# Fitting a helical minibinder to a DUF1849 family protein

The surface covered by the binder was a stretch of β-sheet and its neighboring loops on a DUF1849 family protein from Rhodoblastus. The strands offered largely nonpolar side chains, and the loops carried several charged ones.

Target sequence: MRLTARLLLGLMACGAAQTAARAEPPPPSLASHRALYQLRMADATGTKAPAAADGMISYRFSSDCDFYAQTLRQAIDMQPQEGARQVSESRISTYEDGRGQDFRFATNETGSRGEEVEGRAQRGKDALAIALSSPHPQKMSADSTVLFPTQHIAQLIQAAERGDKILLARVFDGSADGRKIFNVTAVIGAPRRTADSDHAAAAPQLRGLRRWPVALSYFAEGARDSLPDYVLSYDLYENGVSTNLRLDYGDYALVGELERIEFPPPARCHK

Starting binder, 73 residues: MSSKEGFKVLEALAEEWNKAKTDEELREGVKKVASTDLFKKLRSNEKKFSNFLDFLSKQLPEIYNILIDILYG

A model of the two together, with the target as the first chain:
């Protein structure tokens, strides 16, 4: 069995929403932060699951008023039921402008000899133009309503604040081969306030914040079956922080516990 | 397109759930979606409908339980 590390972008925090409609919650104020998650295996079933898996996610989100940048590194140490131990590491870096017009991404993956994927997406009048520069130049287009990852999380927080139970969106996050559009179904649970019995002792900046349990199911657009590629669940804080991660790949899941979080000083926004 | 039908049915269910204020309103909303031609088209493909139900049972169990009761109850 060969497991390629799948980069997880659903932890992204989000930027300003340019909504003009009535009764919309304001765009969320997203906190710049760095988070470290410890991963361990859960819910392994059948013969396709590994015998063991653990790892970590290192996540950085920077909000600089005019743009959003993130870096995610994931390292997985996996023992298949048959075959040699596999160690994989994945990186993705993204940049997204504050108005959702320009998105740049770069990914690379080790252990599988995966190629570096690099590209950008630019929102035009009628379409989203996607251009890969690596591994090979390639162009494609998508519907102009497809969201970048930060837009998606902002809309998710706004939906949660409205009391919505479900948000459907199409997302381009540059993951995998840099060419996939995902239909994402987000299920939003009841809000909770952060109590001291949670991660609040390790992260006092989360105390008193509202959070929602969310489950995001990712369906590659154009896929022939109705099964999600993966399901990502976590507690989403109103400032964009995520905790209690669960990455469900079907035959097994990885659960991620927040081990460390840091909040750098707030960036000054220009006027 | 078959995956599009599942997604469109999900959109209709999401709209009904987001606006429902009571369990009765939710049930009536689910019943309304289950009566549409779009839903019947999705249901006519056994593999896709089974996958759709598996998704609901895992991610939207409240809607799943209501829908199963409407269809098979």
């Amino acid at each position: 069995m060969r497991l390629t590390a799948r980069l997880l972008l659903g932890l992204m925090a989000c930027g300003a929403a340019q909504t003009a409609a009535r009764a919309e919650p304001p765009p969320p104020s997203l906190a710049s932060h760095r988070a470290l998650y410890q991963l361990r295996m859960a819910d392994a079933t059948g013969t396709k699951a590994p015998a063991a898996a653990d790892g970590m996610i290192s996540y950085r989100f920077s909000s600089d008023c005019d743009f959003y940048a993130q870096t995610l590194r994931q390292a997985i140490d996996m023992q298949p039921q048959e075959g040699a131990r596999q160690v994989s590491e994945s990186r993705i870096s993204t940049y997204e402008d504050g108005r959702g017009q320009d998105f740049r991404f770069a990914t690379n993956e080790t252990g599988s000899r995966g190629e570096e994927v690099e590209g950008r997406a630019q929102r035009g009048k009628d379409a989203l133009a996607i251009a890969l520069s690596s591994p090979h130049p390639q162009k494609m287009s998508a519907d102009s309503t497809v969201l970048f990852p930060t837009q998606h999380i902002a809309q998710l927080i706004q939906a949660a604040e409205r009391g919505d139970k479900i948000l459907l969106a199409r997302v381009f996050d540059g993951s995998a081969d840099g060419r996939k559009i995902f239909n994402v179904t987000a299920v939003i649970g009841a809000p909770r306030r952060t109590a001291d019995s949670d991660h609040a002792a390790a992260a006092p900046q989360l105390r008193g914040l509202r959070r929602w349990p969310v489950a995001l199911s990712y369906f590659a657009e154009g896929a022939r079956d109705s099964l999600p590629d993966y399901v990502l669940s976590y507690d989403l804080y109103e400032n964009g922080v995520s905790t209690n991660l669960r990455l469900d790949y079907g035959d097994y899941a990885l659960v991620g516990e927040l081990e460390r979080i840091e909040f750098p000083p707030p960036a000054r926004c220009h006027k | 397109m078959s995956s599009k039908e599942g997604f469109k049915v999900l959109e209709a269910l999401a709209e009904e759930w987001n606006k429902a204020k009571t369990d009765e309103e939710l049930r009536e909303g689910v019943k309304k979606v289950a009566s549409t031609d779009l839903f019947k088209k999705l249901r006519s493909n056994e593999k896709k409908f089974s996958n759709f139900l598996d998704f609901l049972s895992k991610q939207l169990p409240e809607i799943y339980n209501i829908l199963i009761d409407i269809l098979y109850g």

In the starting model, binder helix 1 lay along target residues Asp164, Lys165, Ile166, Leu168 and Asn183, while helix 4 reached Thr185 and Phe219. All structures and outcomes here were computed, and none was measured. Each trial altered the incumbent, the best design up to that point, and was judged against it.

## Trial 1: Phe7Tyr/Ala14Tyr

Carrying Phe7Tyr/Ala14Tyr, the binder was predicted to interact far more weakly than the incumbent. In binder helix 1, Phe7 had rested on target Leu168 and Asn183, and Ala14 on Ile166. The variant could not be placed reliably on the target. A tyrosine ring may have crowded the space that suited alanine's methyl group, but the two changes were not tested apart.

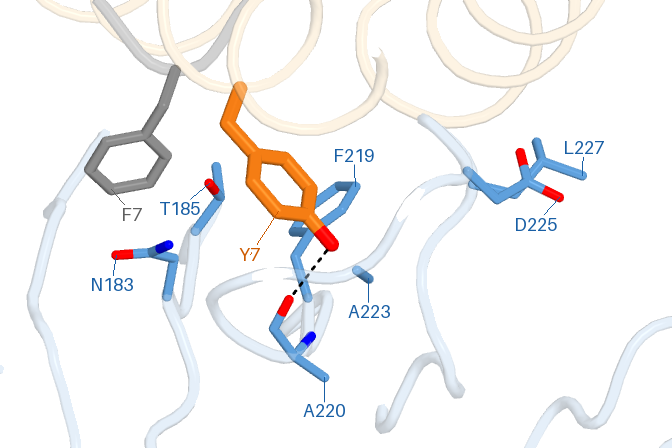
Phe7Tyr near target Asn183, Thr185 and Phe219, with the old side chain gray, the new one orange and target residues blue. Throughout, dashed lines are the polar contacts of just the one model drawn; the description keeps to bonds found in a majority of the models.

## Trial 2: Trp17Glu/Asn18Phe

When introduced into helix 1, Trp17Glu/Asn18Phe severely impaired predicted binding. Binder Trp17 had packed against target Lys165 and Ile166, while Asn18 touched Asp164 and hydrogen-bonded to the backbone of Lys165 and Ile166. No dependable complex emerged. Glutamate offers little nonpolar surface and a phenyl ring cannot replace an amide's hydrogen bonds, so either change could have been responsible.

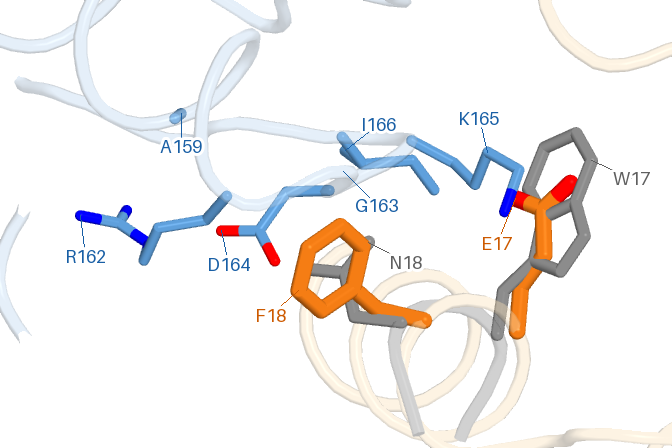
Trp17Glu/Asn18Phe, laid onto the earlier pose, near target Asp164, Lys165 and Ile166.

## Trial 3: Leu10Ile/Gln59Arg

For Leu10Ile/Gln59Arg, the computed verdict was strongly unfavorable. Binder Leu10 in helix 1 had leaned on target Leu168, and Gln59 in helix 4 had grazed Val187, Ser217 and Val231. The variant's position was uncertain, leaving no new contacts to interpret. Isoleucine's branch near the backbone might have disturbed packing, or arginine's charge might have suited the valine patch poorly.

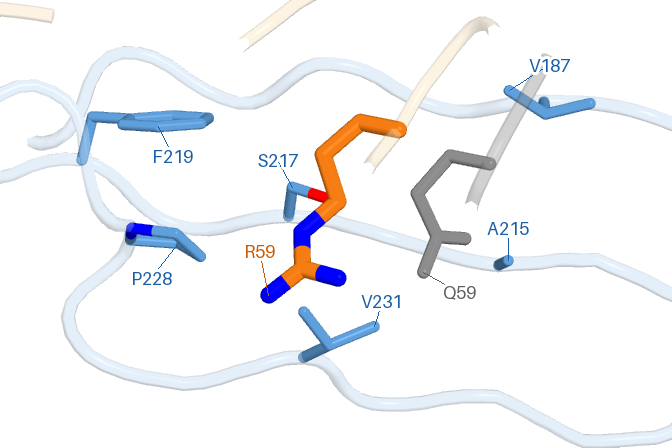
Gln59Arg near target Val187, Ala215, Ser217 and Val231.

## Trial 4: Asn51Leu/Phe52Asn

Asn51Leu/Phe52Asn was evaluated next and hurt predicted binding badly. In helix 4, binder Asn51 had only brushed target Ser226, and Phe52 had made no lasting contact. Such sparse contacts did not explain why the model lost a credible binding arrangement. Phe52 may have supported the binder's own fold, or leucine may have been a poor neighbor for the polar loop.

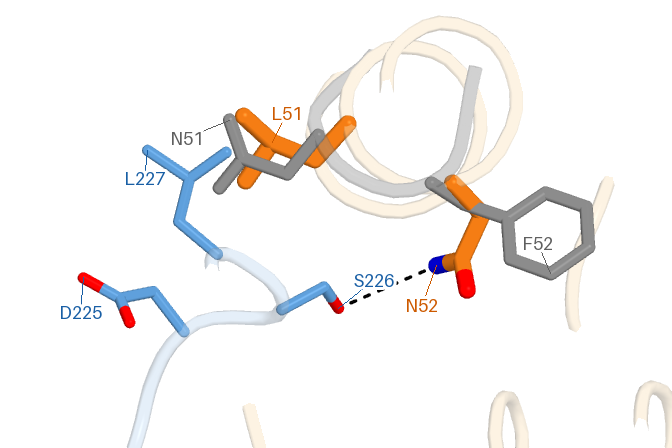
Asn51Leu/Phe52Asn beside target Asp225, Ser226 and Leu227.

## Trial 5: Glu11Leu/Phe55Tyr

With Glu11Leu/Phe55Tyr, the modelled interaction was much weaker than the incumbent's. Binder Glu11 in helix 1 had skimmed target Leu168, and Phe55 in helix 4 had sat on Thr185 and Phe219. The variant found no convincing placement. Tyrosine's hydroxyl could have been buried without a partner, although the loss of Glu11 was also a possible cause.

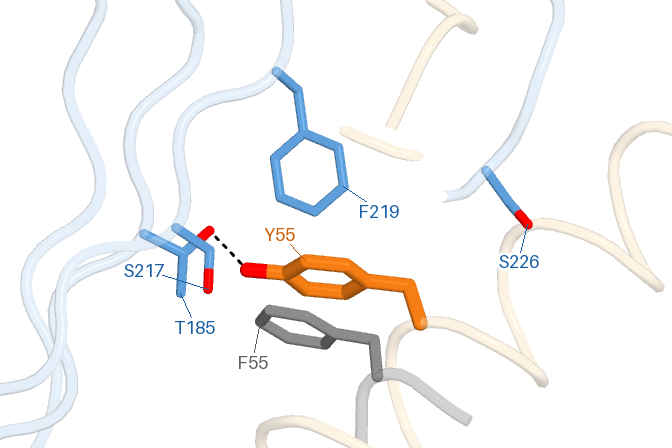
Phe55Tyr near target Thr185, Ser217 and Phe219.

## Trial 6: Asn51Asp/Phe55Trp

Introducing Asn51Asp/Phe55Trp into helix 4 improved predicted binding, and this variant became the incumbent. Binder Trp55 kept the contacts with target Thr185 and Phe219, extended to Ser217 and Pro228, and hydrogen-bonded to Ser217. Asp51 settled against Ser226, which asparagine had only grazed, and binder Leu10 gained contact with Thr185.

Tryptophan's broad ring and NH donor plausibly suited a site mixing nonpolar surface with hydroxyl groups. Both new residues made closer contact, however, so the gain belonged to the pair.

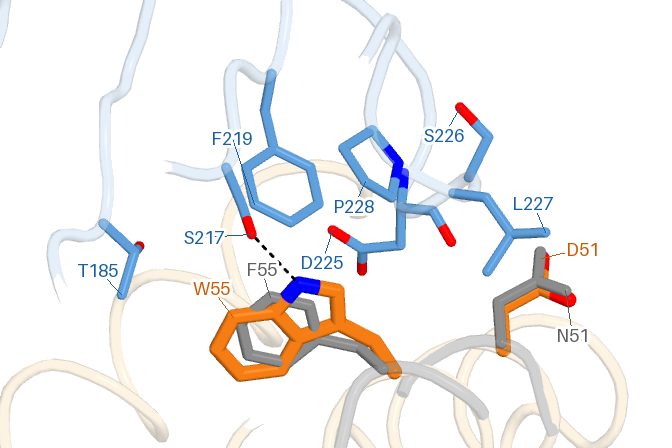
Asn51Asp/Phe55Trp among target Thr185, Ser217, Phe219, Ser226 and Pro228.

## Trial 7: Gly6Lys/Glu15Trp

The predicted verdict on Gly6Lys/Glu15Trp was heavily unfavorable. Neither of these helix 1 positions had touched the target consistently, yet the variant could not be docked with confidence. The old contacts offered no explanation, though both changes added bulk that might have disturbed the helix or its approach.

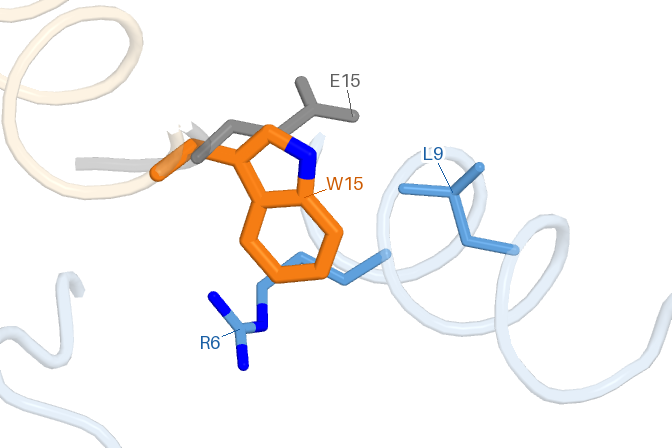
Glu15Trp, laid onto the earlier pose, near target Arg6 and Leu9.

## Trial 8: Asn18Glu

Tested alone, Asn18Glu greatly hurt computed binding. The hydrogen bonds from binder Asn18 to the backbone of target Lys165 and Ile166 gave way to a complex with no trustworthy geometry. Glutamate is longer, lacks the amide's donor group and would bring negative charge near target Asp164. This single change suggested that the site depended on asparagine's particular reach and bonding pattern.

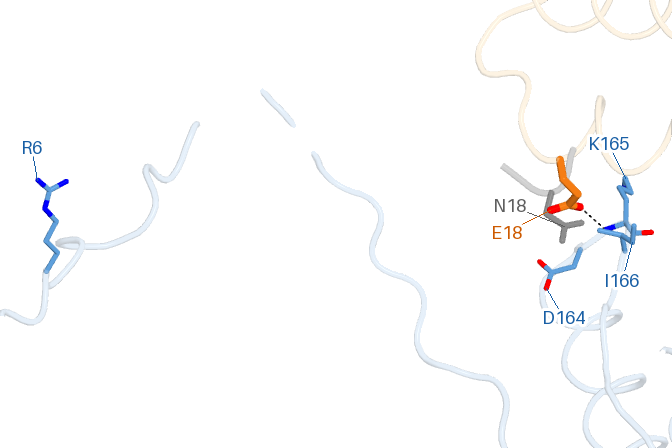
Asn18Glu near target Asp164, Lys165 and Ile166.

## Trial 9: Phe7Gln

Carrying Phe7Gln, the binder formed a stronger predicted interaction than the incumbent, and the change was kept. Phenylalanine at this helix 1 position had touched target Leu168 and Asn183, whereas glutamine packed only on Asn183. The lost contact did not explain the gain. A flexible amide may have been a better neighbor for Asn183 than an aromatic ring, although no hydrogen bond was seen.

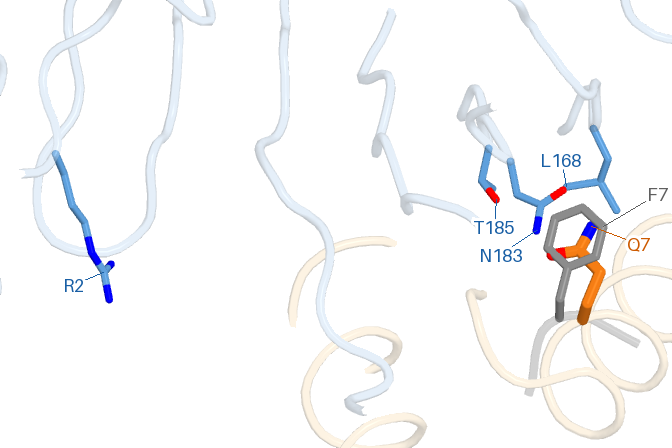
Phe7Gln near target Leu168, Asn183 and Thr185.

## Trial 10: Ser2Ala/Trp17Ile

Once introduced, Ser2Ala/Trp17Ile greatly improved modelled binding, and both changes were carried forward. In the binder's N-terminal loop, Ser2 had packed on target Ala223 and hydrogen-bonded to the Asp225 backbone. Ala2 merely grazed Ala223, Arg224 and Asp225, and a backbone hydrogen bond from binder Met1 to target Asn183 also disappeared. In helix 1, Ile17 retained tryptophan's contacts with Lys165 and Ile166.

These contacts did not account for so large a gain. Compact isoleucine may have fitted better, or releasing the terminus may have let the helix settle, but neither change was isolated.

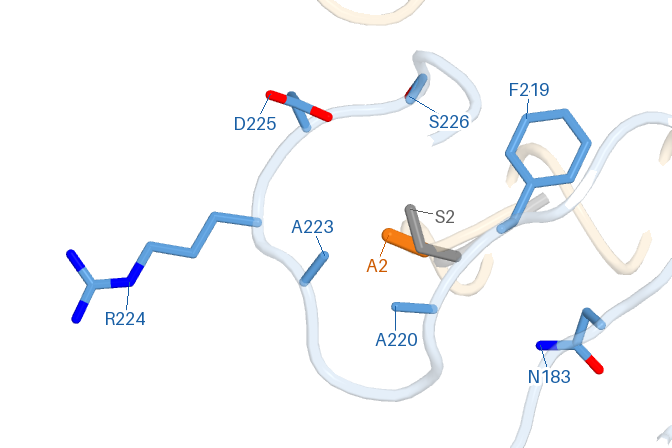
Ser2Ala beside target Ala223, Arg224 and Asp225.

## Trial 11: Glu46Lys

For Glu46Lys, the computed verdict was unfavorable. Neither residue at this helix 4 position made steady contact with the target. Elsewhere, binder Asp51 came close to target Asp225, so repulsion between like charges may have contributed. How the charge reversal produced that approach was unclear.

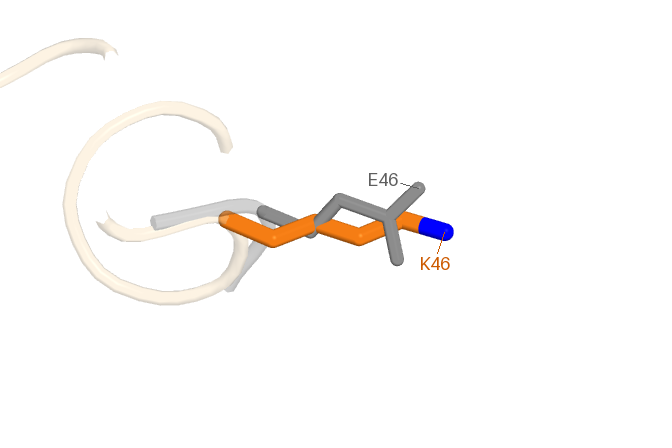
Glu46Lys, with no target residue close enough to be drawn.

## Trial 12: Ala12Gly/Gln59Phe

On evaluation, Ala12Gly/Gln59Phe neither helped nor hurt predicted binding appreciably, and the incumbent stayed. Binder position 12 in helix 1 remained clear of the target. In helix 4, Phe59 packed on target Ala215 and Val231, which glutamine had only skimmed. Binder Trp55 also reached Val187, and Lys58 formed a salt bridge with target Asp248. Glycine tends to destabilize helices and might have offset these additions, but the added contacts brought no clear net benefit.

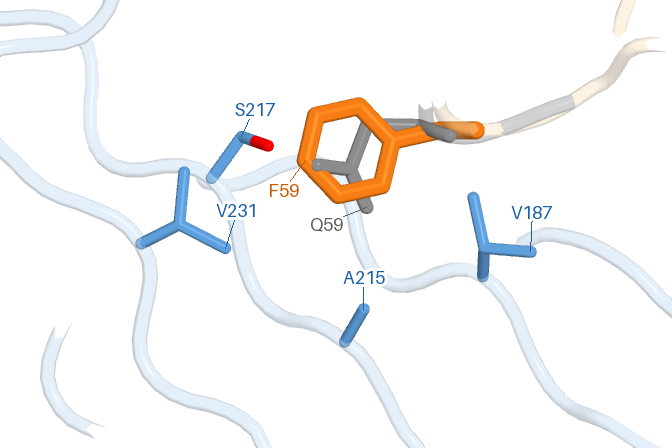
Gln59Phe near target Val187, Ala215, Ser217 and Val231.

## Trial 13: Ile17Gln/Asp51Asn

With Ile17Gln/Asp51Asn, the predicted interaction fell far below the incumbent's. Binder Gln17 kept target Lys165 but lost Ile166. Asp51 had by then been resting on Ser226 and Leu227, and Asn51 held neither. The binder shifted, separating its Gln7 from target Asn183 and its Ala14 from Leu168. Weaker nonpolar packing at position 17 and loss of the loop contact at 51 could each have loosened the fit.

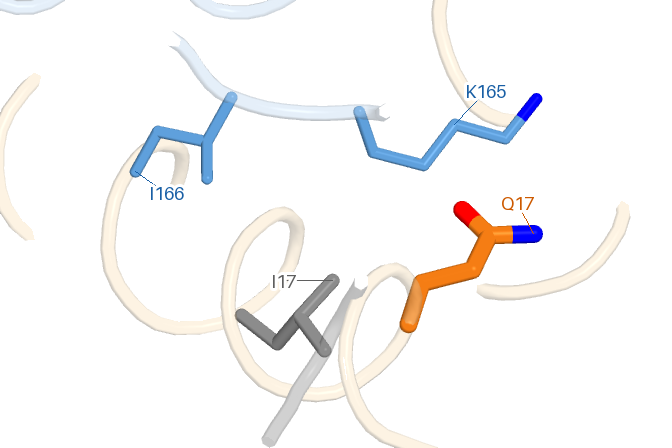
Ile17Gln beside target Lys165 and Ile166.

## Trial 14: Asn18Val/Trp55Leu

Placed in this binder, Asn18Val/Trp55Leu sharply impaired predicted binding. The binder adopted a different orientation, with Val18 on target Ala215 and Leu55 on Leu168. Asn18's backbone hydrogen bonds were gone, as were Trp55's packing and its bond to Ser217. Neither replacement side chain can hydrogen-bond, so the pair probably removed features that had fixed both helices in place.

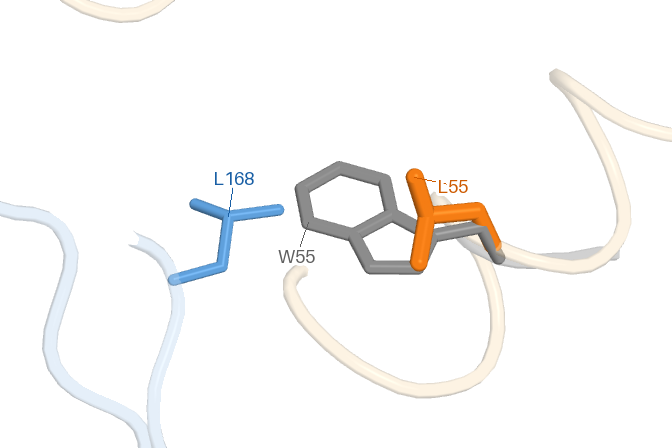
Trp55Leu near target Leu168, with the old binder laid onto the new pose.

## Trial 15: Ala2Leu/Asn18Leu

The modelled verdict on Ala2Leu/Asn18Leu was strongly unfavorable, with no well-defined complex. Binder Ala2 had lightly touched the target loop from Ala223 to Asp225, where leucine might have been too bulky. Leu18 resembled asparagine in size but could not hydrogen-bond to the Lys165 and Ile166 backbone. That explanation agreed with the other replacements at 18, though this trial did not isolate it.

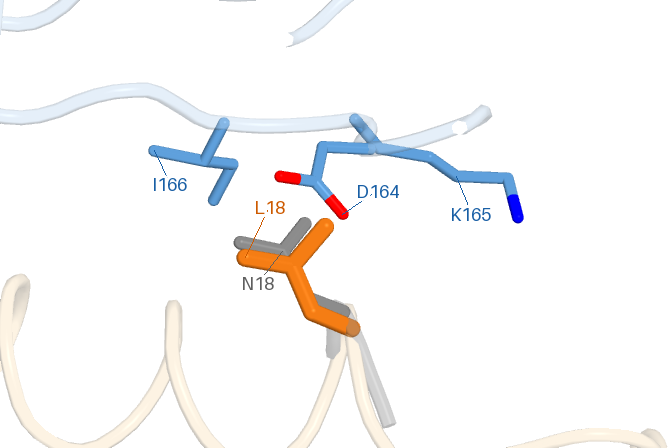
Asn18Leu, laid onto the earlier pose, near target Asp164, Lys165 and Ile166.

## What the target wanted from a binder

The best design came from trial 10 and carried Ser2Ala/Phe7Gln/Trp17Ile/Asn51Asp/Phe55Trp. Its interface was confidently modelled, and its predicted binding was far better than that of the start.

Final binder: MASKEGQKVLEALAEEINKAKTDEELREGVKKVASTDLFKKLRSNEKKFSDFLDWLSKQLPEIYNILIDILYG

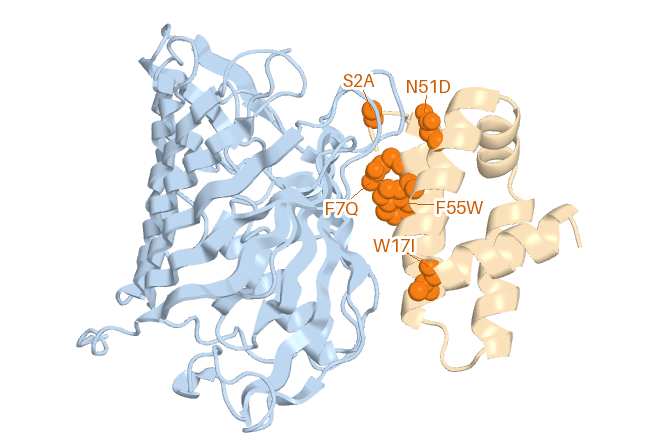
The whole final complex, with the target pale blue, the binder pale orange and side chains that differ from the start as orange spheres.

On binder helix 1, the predictions favored asparagine at 18, bonded to the backbone of target Lys165 and Ile166, and a compact nonpolar isoleucine at 17 against the same residues. Glutamine at 7 suited Asn183. Small Ala14 packed on Ile166 and Leu168, and Glu11 also rested on Leu168.

On helix 4, they favored tryptophan at 55, spanning target Thr185, Phe219 and Pro228 and hydrogen-bonding to Ser217, together with aspartate at 51 against Ser226 and Leu227. Binder Leu60, in the following loop, covered Val187.

The clearest thing to avoid was replacing Asn18, since every variant that did so was predicted to bind far worse. Lysine at 46 was also disfavored. Polar residues at 17, bulk at 14, and leucine or tyrosine at 55 were suspect, though each was tested only alongside another change.